User: The target is a DUF4890 domain-containing protein: MKKLMLIAIAFLTLNALAQDKHNRKDEFKNLSAEEVATLQTKNLTLQLDLTESQQTAVKSLVLKEAKYREQKKAEREEKKKNDDFKKPTKEERYAMANDRLDRQIEMKKQMKAILNAAQYEKWEAIVSEKRKGMFKKRKAKRSERRN
The starting design is a 71-residue minibinder: SVEEILEEIFIEEFEEWLEFHYSDEEIEEMDEEFDEVAAIVGDDPGDDELDKTPLGFDFEQFFYENMFFYL

A model of the two together, with the target as the first chain:
């Protein structure tokens, strides 16, 4: 855990030990896009040893992505309230994949422009390891529910 | 730990994302298809064949939409 994020999260963790785990999750889930961008930029600074100019550029990028996440969550929540959701058509799945790949291409381009080669290699490893870990965690949780 | 809490949030939100798009029965079918492929190619989620399954595809969609929240 990175120092600045560890300090903020350690304080939240201590309060959760005095409360319940559900309240801790709600606190994390309710972070604003700006709060996410601030904390995750500091986390990446510790992991990648970012300079001040790199931190400014990374924060702008993370904020944009955090706002995108908020927008997508809000759109789904609105459709849920109206009971207006359907299995994606083949055309919709193509559009989703195309949008995702475009966003990934742009993210890679921007990170390569901000980070040096060693930092970029670490960044790619962080993303890859997180993706693998989350996938394995879901598989494990699914097995527990079934039994 | 904080990492475990974030992992739990991720899984809960991915399940909610799947439930937004599919019925419970469709999700079960997606899980079964994924397991079938994994039995052939191994259980490492980084395999390209796993990413081509409907579940693997949707995991990619969700992960990259939300990645910075969970890093």
């Amino acid at each position: 855990m990175k120092k600045l994020m560890l300090i903020a999260i350690a304080f939240l963790t201590l309060n959760a030990l005095a409360q319940d785990k559900h309240n801790r999750k709600d606190e994390f889930k309710n972070l604003s896009a700006e709060e996410v961008a601030t904390l995750q930029t500091k986390n990446l600074t510790l992991q990648l040893d970012l300079t001040e100019s790199q931190q400014t550029a990374v924060k702008s990028l993370v904020l944009k992505e955090a706002k995108y996440r908020e927008q997508k969550k809000a759109e789904r929540e609105e459709k849920k309230k109206n009971d207006d959701f359907k299995k994606p058509t083949k055309e919709e799945r193509y559009a989703m994949a195309n949008d995702r790949l475009d966003r990934q291409i742009e993210m890679k381009k921007q990170m390569k422009a901000i980070l040096n080669a060693a930092q970029y290699e670490k960044w790619e490893a962080i993303v890859s390891e997180k993706r693998k870990g989350m996938f394995k965690k879901r598989k494990a949780k699914r097995s527990e529910r079934r039994n | 730990s904080v990492e475990e809490i974030l992992e739990e949030i991720f899984i809960e939100e991915f399940e909610e994302w799947l439930e937004f798009h599919y019925s419970d029965e469709e999700i079960e079918e997606m899980d079964e298809e994924f397991d079938e492929v994994a039995a052939i190619v191994g259980d490492d989620p980084g395999d390209d064949e796993l990413d081509k399954t409907p579940l693997g595809f949707d995991f990619e969609q969700f992960f990259y939409e939300n990645m910075f929240f969970y890093l």
How does it sit?

Expert: All structures here are predicted, and the binding outcomes are computed from them, not measured. The acidic binder has four helices and meets a target rich in lysine and arginine. Helix 1 reaches from target F28 to P88, helices 2 and 3 lie near target F135, and helix 4 sets aromatic side chains against target W123, V127 and M134.

User: What does the binder swap V2I do?

Expert: V2 rests against target F28. Computed binding is essentially unchanged. Isoleucine touches the same ring, so its extra carbon seems to add little, and V2 stays.

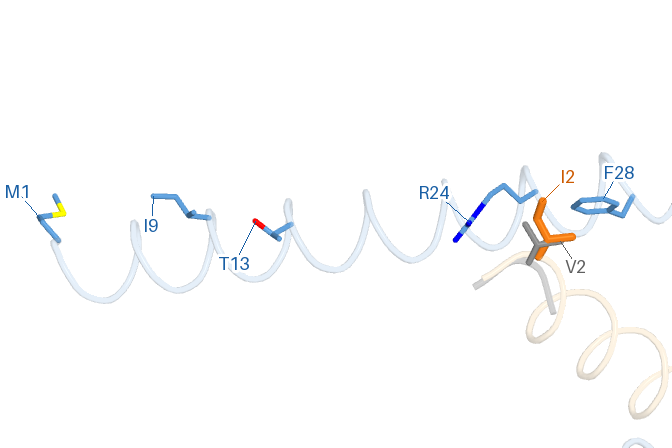
V2I near target R24 and F28, with the old side chain gray, the new one orange and target residues blue. Each close-up shows one of several predicted models, with close polar atoms joined by dashes; some don't hold up in repeat predictions, and the text doesn't count them.

User: And D47I/D51L?

Expert: D47 has no steady partner, while D51 forms a salt bridge with target R131. The modelled interface improves, making this the best design so far. I47 lies against target K132, F135 and K136, and L51 also meets F135. Covering that ring with nonpolar side chains probably outweighs the lost bridge, though neither swap is tested alone.

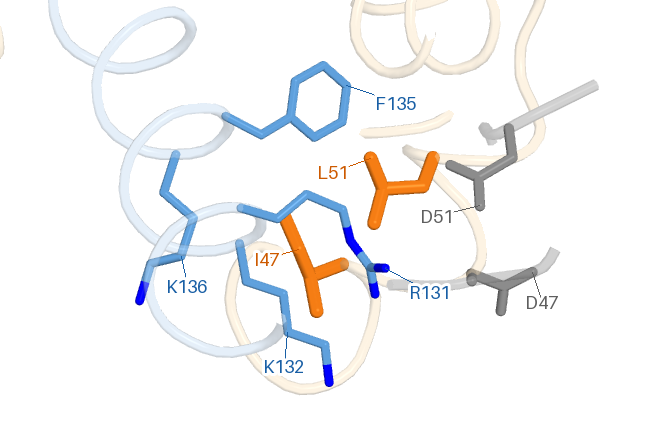
D47I/D51L with target R131, K132, F135 and K136.

User: Building on that, what about L51I/F63Q?

Expert: L51 touches target F135, and F63 lies across target V127, K130 and R131. This mutant is a poorer predicted binder and is dropped. I51 only grazes R131 and F135, while Q63 moves to target M134. Either loss of packing could be responsible.

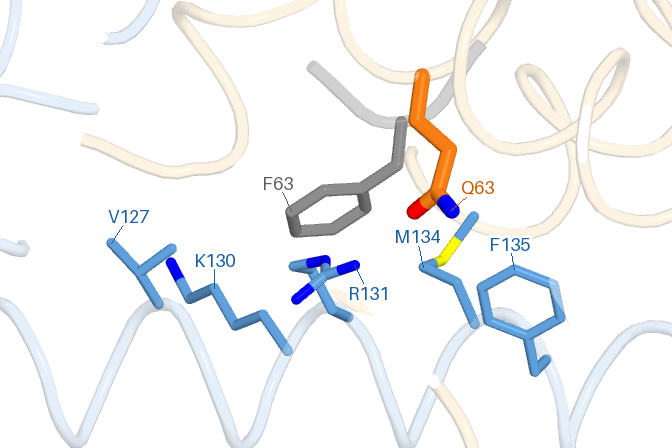
F63Q with target V127, K130, R131, M134 and F135.

User: How does F34L fare?

Expert: F34, in helix 2, contacts target F135 and K139. Computed binding goes up, and L34 is carried forward. Leucine keeps both partners, and binder D35 and D43 now reach K139 too. The smaller side chain may let its neighbors settle around that lysine.

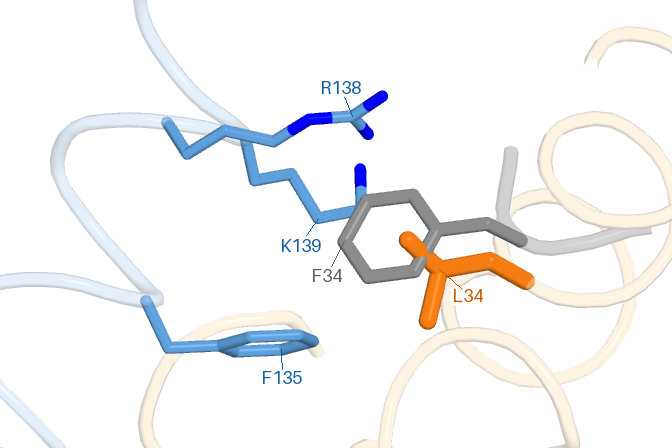
F34L beside target F135, R138 and K139.

User: What happens with L34Y/I40E?

Expert: L34 sits against target F135 and K139, whereas I40 has no lasting target contact. The pair is predicted to impair binding, so neither is kept. Y34 has the same partners and E40 finds none, leaving the cause unclear. A ring may fit position 34 less well, or glutamate may unsettle helix 2.

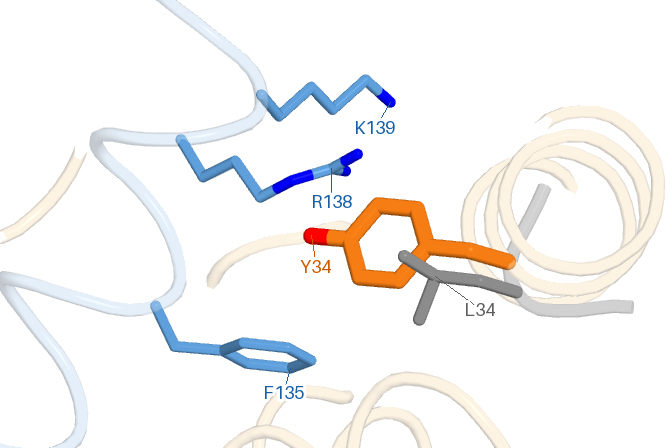
L34Y beside target F135, R138 and K139.

User: And F14R?

Expert: F14, in helix 1, leans on target R138. The result is a large predicted loss, and F14 stays. R14 lands near target R142, the binder shifts, and binder E15 loses its salt bridge to R138. Repulsion between positive charges is the likely cause, along with the missing ring.

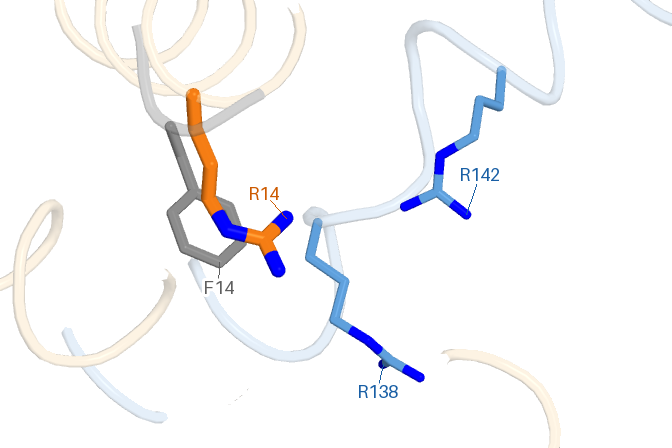
F14R with target R138 and R142.

User: What about D43E/G56S/F59M?

Expert: Loop residue D43 pairs with target K139, G56 brushes target F135, and F59 nestles against target R131, M134 and F135. The modelled interface deteriorates, and the mutant is set aside. E43 has no steady partner, S56 remains marginal, and M59 meets F135 and target R138. Both the broken salt bridge and the lost aromatic packing plausibly contribute.

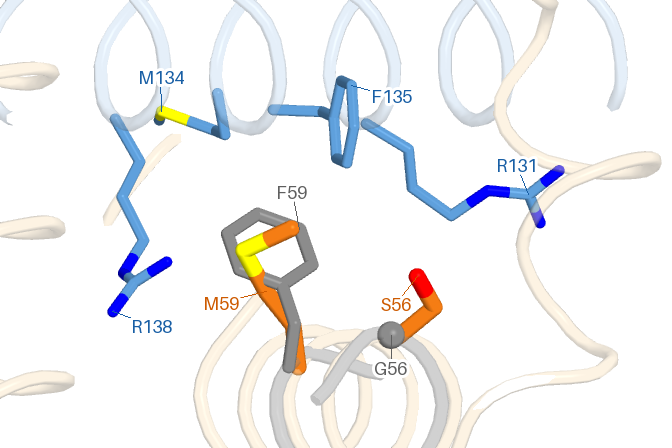
G56S/F59M with target R131, M134, F135 and R138.

User: How does F20Y/I47D/F68L compare?

Expert: F20 touches target R76, K79, K80, F85 and P88. I47 covers target K132, F135 and K136, and F68 sits among target V62, E65, M107 and W123. Computed binding goes down, so none is adopted. Y20 loses K80 and P88, and D47 disengages. L68 keeps its packing partners but loses a backbone hydrogen bond to target Q40. Any of these could matter.

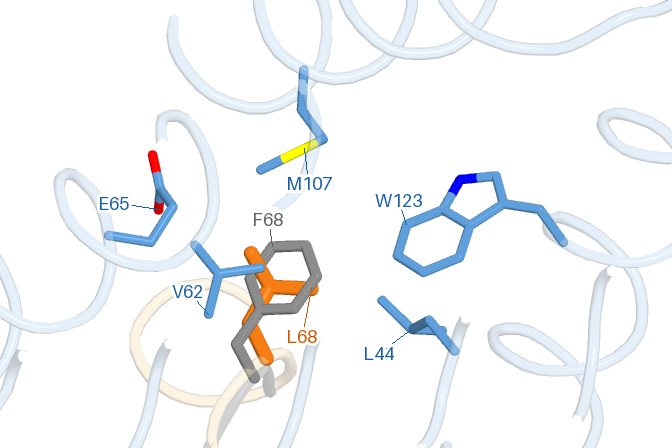
F68L among target L44, V62, E65, M107 and W123.

User: And E13Y/H21Q/Y70E?

Expert: E13 bridges to target R69 and K73, H21 rests on target R93, and Y70 hydrogen-bonds to R69. This is a predicted loss, leaving the best design so far in place. Y13 touches target K29 and hydrogen-bonds to K73, Q21 skims target K87 and P88, and E70 meets target K130. Giving up the salt bridges may cost binding, but the swaps cannot be separated.

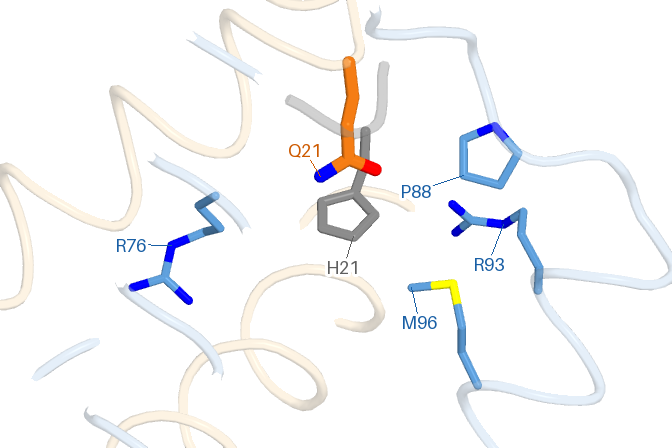
H21Q with target R76, P88, R93 and M96.

User: What does D48N do?

Expert: D48, in helix 3, forms a salt bridge with target K132. Predicted binding holds about level, and D48 stays. Asparagine hardly reaches the lysine, which suggests this bridge is worth little, as is common for charge pairs exposed to water.

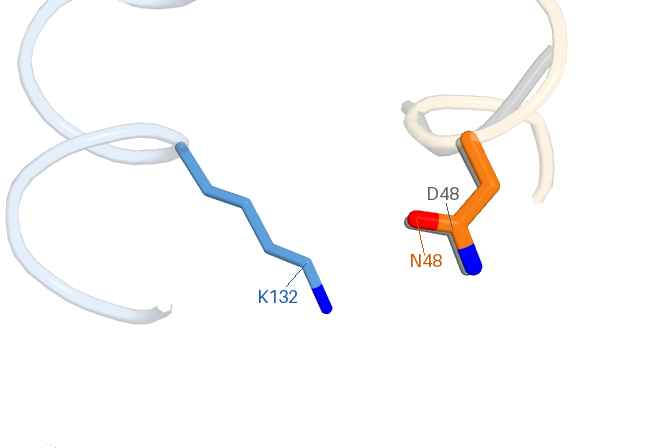
D48N beside target K132.

User: What about S23K/L34F/D35Q?

Expert: S23 grazes target K87, L34 contacts target F135 and K139, and D35 pairs with target K139, R142 and R146. The mutant is a poorer predicted binder and is not kept. K23 finds no steady partner, F34 keeps the same neighbors, and Q35 only brushes target S143 and R146. Phenylalanine already ranks below leucine at 34, and removing the acid probably adds to the cost.

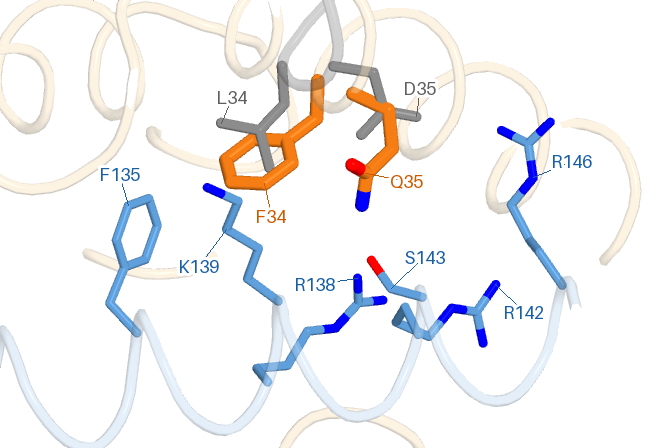
L34F/D35Q with target F135, R138, K139, R142, S143 and R146.

User: And D31Q/L50W/F68Q?

Expert: D31 bridges to target R138 and R142, L50 touches target F135, and F68 contacts target V62, E65, M107 and W123. Computed binding goes down sharply, and all three are discarded. Q31 trades salt bridges for hydrogen bonds, W50 stays on F135, and Q68 loses W123. A polar amide probably suits that largely nonpolar pocket poorly, though the other swaps may share the blame.

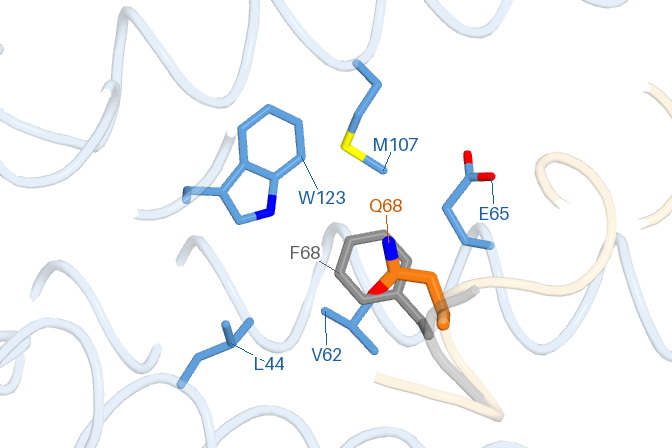
F68Q among target L44, V62, E65, M107 and W123.

User: How does L55G/F63D turn out?

Expert: Both are in helix 4, where L55 just reaches target R138 and F63 covers target V127, K130 and R131. The modelled interface deteriorates greatly, so neither is retained. D63 forms a salt bridge with R131 but leaves V127 and K130, and the binder shifts. The new charge pair apparently cannot make up for the lost packing, and glycine may also loosen the helix.

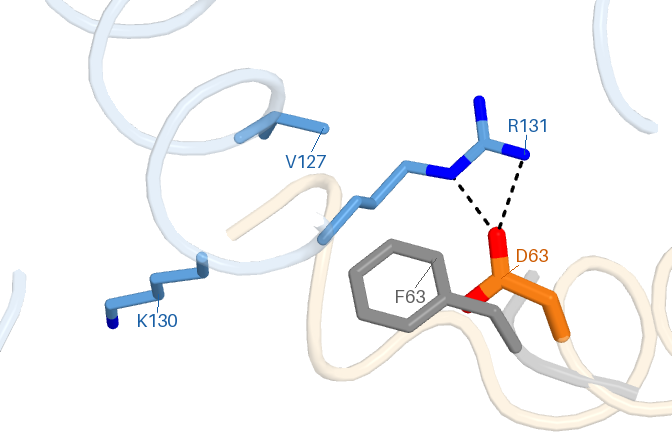
F63D with target V127, K130 and R131.

User: What about F59W?

Expert: F59 fits against target R131, M134 and F135. The swap is predicted to impair binding severely, and F59 stays. W59 makes no steady target contact, and even distant binder V2 loses target F28. Tryptophan is probably too bulky for this site.

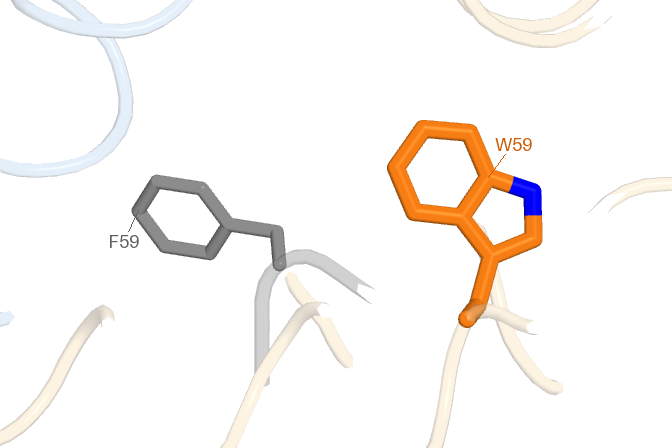
F59W, with the old binder laid onto the new pose and no target residue near enough to draw.

User: And L51F?

Expert: L51 lies on target F135. Computed binding stays about the same, so leucine remains. F51 touches target R131 and K132 as well as F135, but binder D48 loses its bridge to K132 and binder Y64 its hydrogen bond to R131. The changes may offset each other.

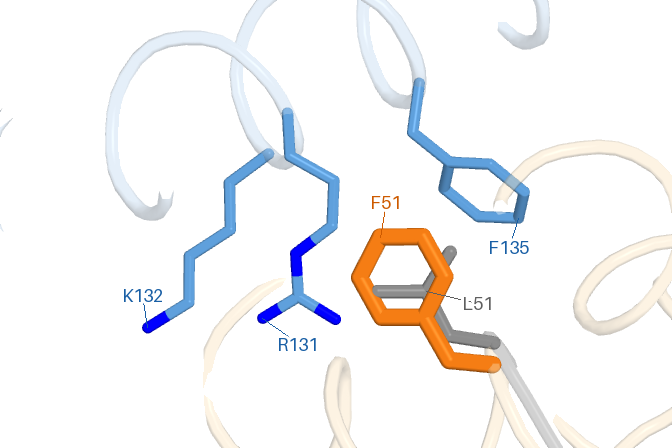
L51F with target R131, K132 and F135.

User: What does I9L/D31E/L34Y do?

Expert: Binder I9 touches target K25 and K29, D31 pairs with target R138 and R142, and L34 meets target F135 and K139. A predicted loss follows, and the mutant is dropped. L9 lets go of K25, while E31 and Y34 keep their partners. Tyrosine at 34 is again a suspect, although the reduced packing at 9 could also matter.

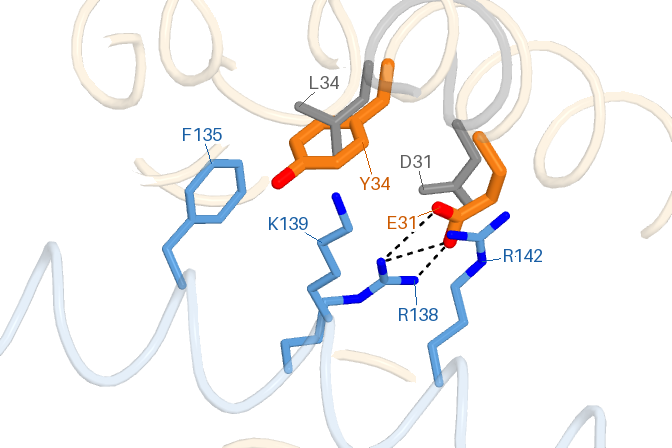
D31E/L34Y with target F135, R138, K139 and R142.

User: How about E13W/S23W/E65W?

Expert: E13 pairs with target R69 and K73, and S23 skims target K87. Binder E65 rests on target Y68 and K72 and bridges to target R76. This mutant is a far poorer predicted binder and is rejected. It cannot be placed reliably, so its contacts are unknown. Replacing two acids with bulky rings plausibly weakens attraction to this basic target.

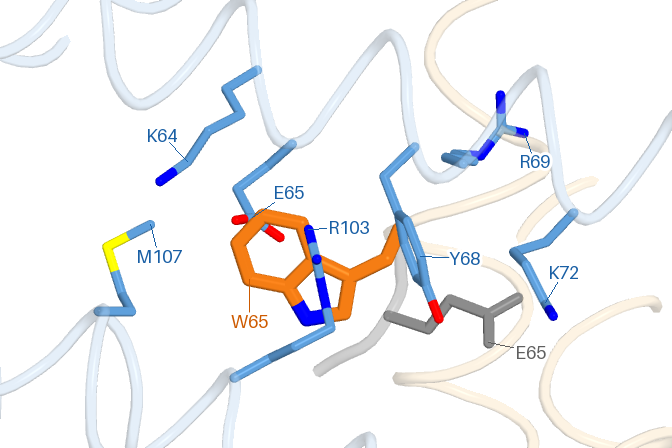
E65W, laid onto the earlier design's pose, with target K64, E65, Y68, R69, K72, R103 and M107.

User: And W17Y/H21L/E60S?

Expert: W17 leans on target R76, H21 touches target R93, and E60 forms a salt bridge with target R131. The combination is predicted to improve binding and becomes the best design so far. Y17 keeps R76 and hydrogen-bonds to target R100, L21 contacts R93 and target M96, and S60 hydrogen-bonds to R131. The added hydrogen bond at 17 and nonpolar packing at 21 may both help, but no swap can be credited alone.

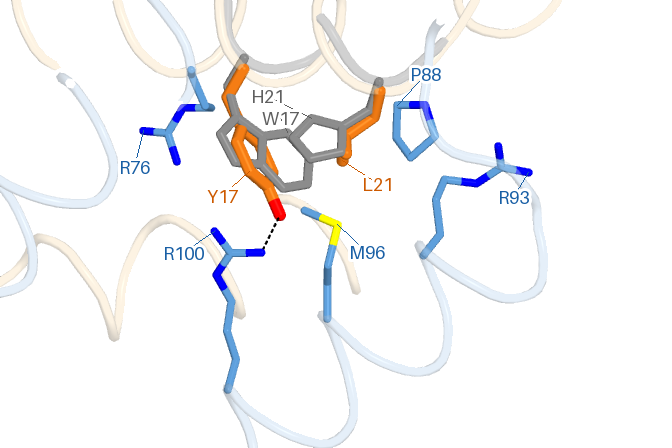
W17Y/H21L with target R76, P88, R93, M96 and R100.

User: What does D31E do by itself?

Expert: D31 bridges to target R138 and R142. Predicted binding is about unchanged, and D31 stays. Glutamate preserves both bridges, so either acid seems to fit. This hints that the predicted loss with I9L/D31E/L34Y comes from the other swaps.

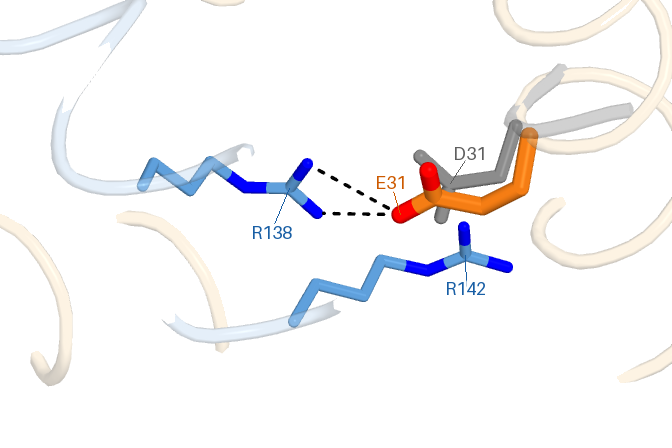
D31E with target R138 and R142.

User: Which design ranks highest overall?

Expert: The one carrying W17Y/H21L/F34L/D47I/D51L/E60S, a far better predicted binder than the start, with a confidently modelled interface: SVEEILEEIFIEEFEEYLEFLYSDEEIEEMDEELDEVAAIVGDDPGIDELLKTPLGFDFSQFFYENMFFYL

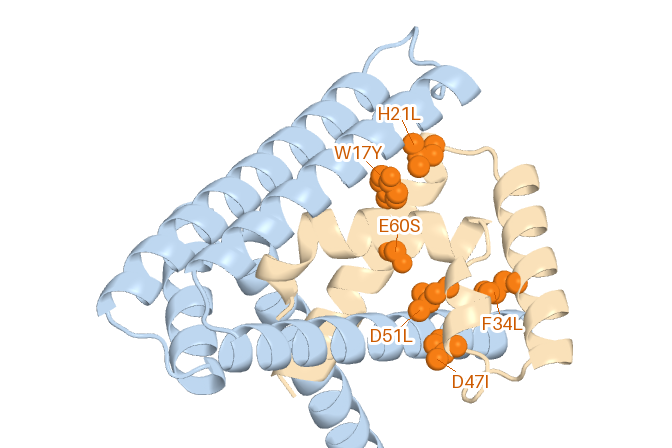
The whole final complex, with the target pale blue, the binder pale orange and side chains that differ from the start as orange spheres.

User: What does this target want from a binder?

Expert: The predictions favor well-fitted nonpolar side chains surrounded by acids. In binder helix 4, they favor phenylalanine at 59, 63 and 68, against the target surface running from M107 and W123 to M134 and F135. Around F135, they favor binder L34, I47 and either leucine or phenylalanine at 51. Binder Y17, L21 and S60 are favored as a set, facing target R100, M96 and R131.

Acids at binder 13, 31, 35, 43 and 65 complement the target's lysines and arginines, although the evidence for needing them comes from combined swaps. The charge at 48 appears dispensable, and position 2 accepts valine or isoleucine.

The predictions disfavor arginine in place of binder F14, tryptophan at 59 and an aromatic ring at 34. Mutants with polar residues at 63 or 68 also fare poorly, so those positions are best kept large and nonpolar.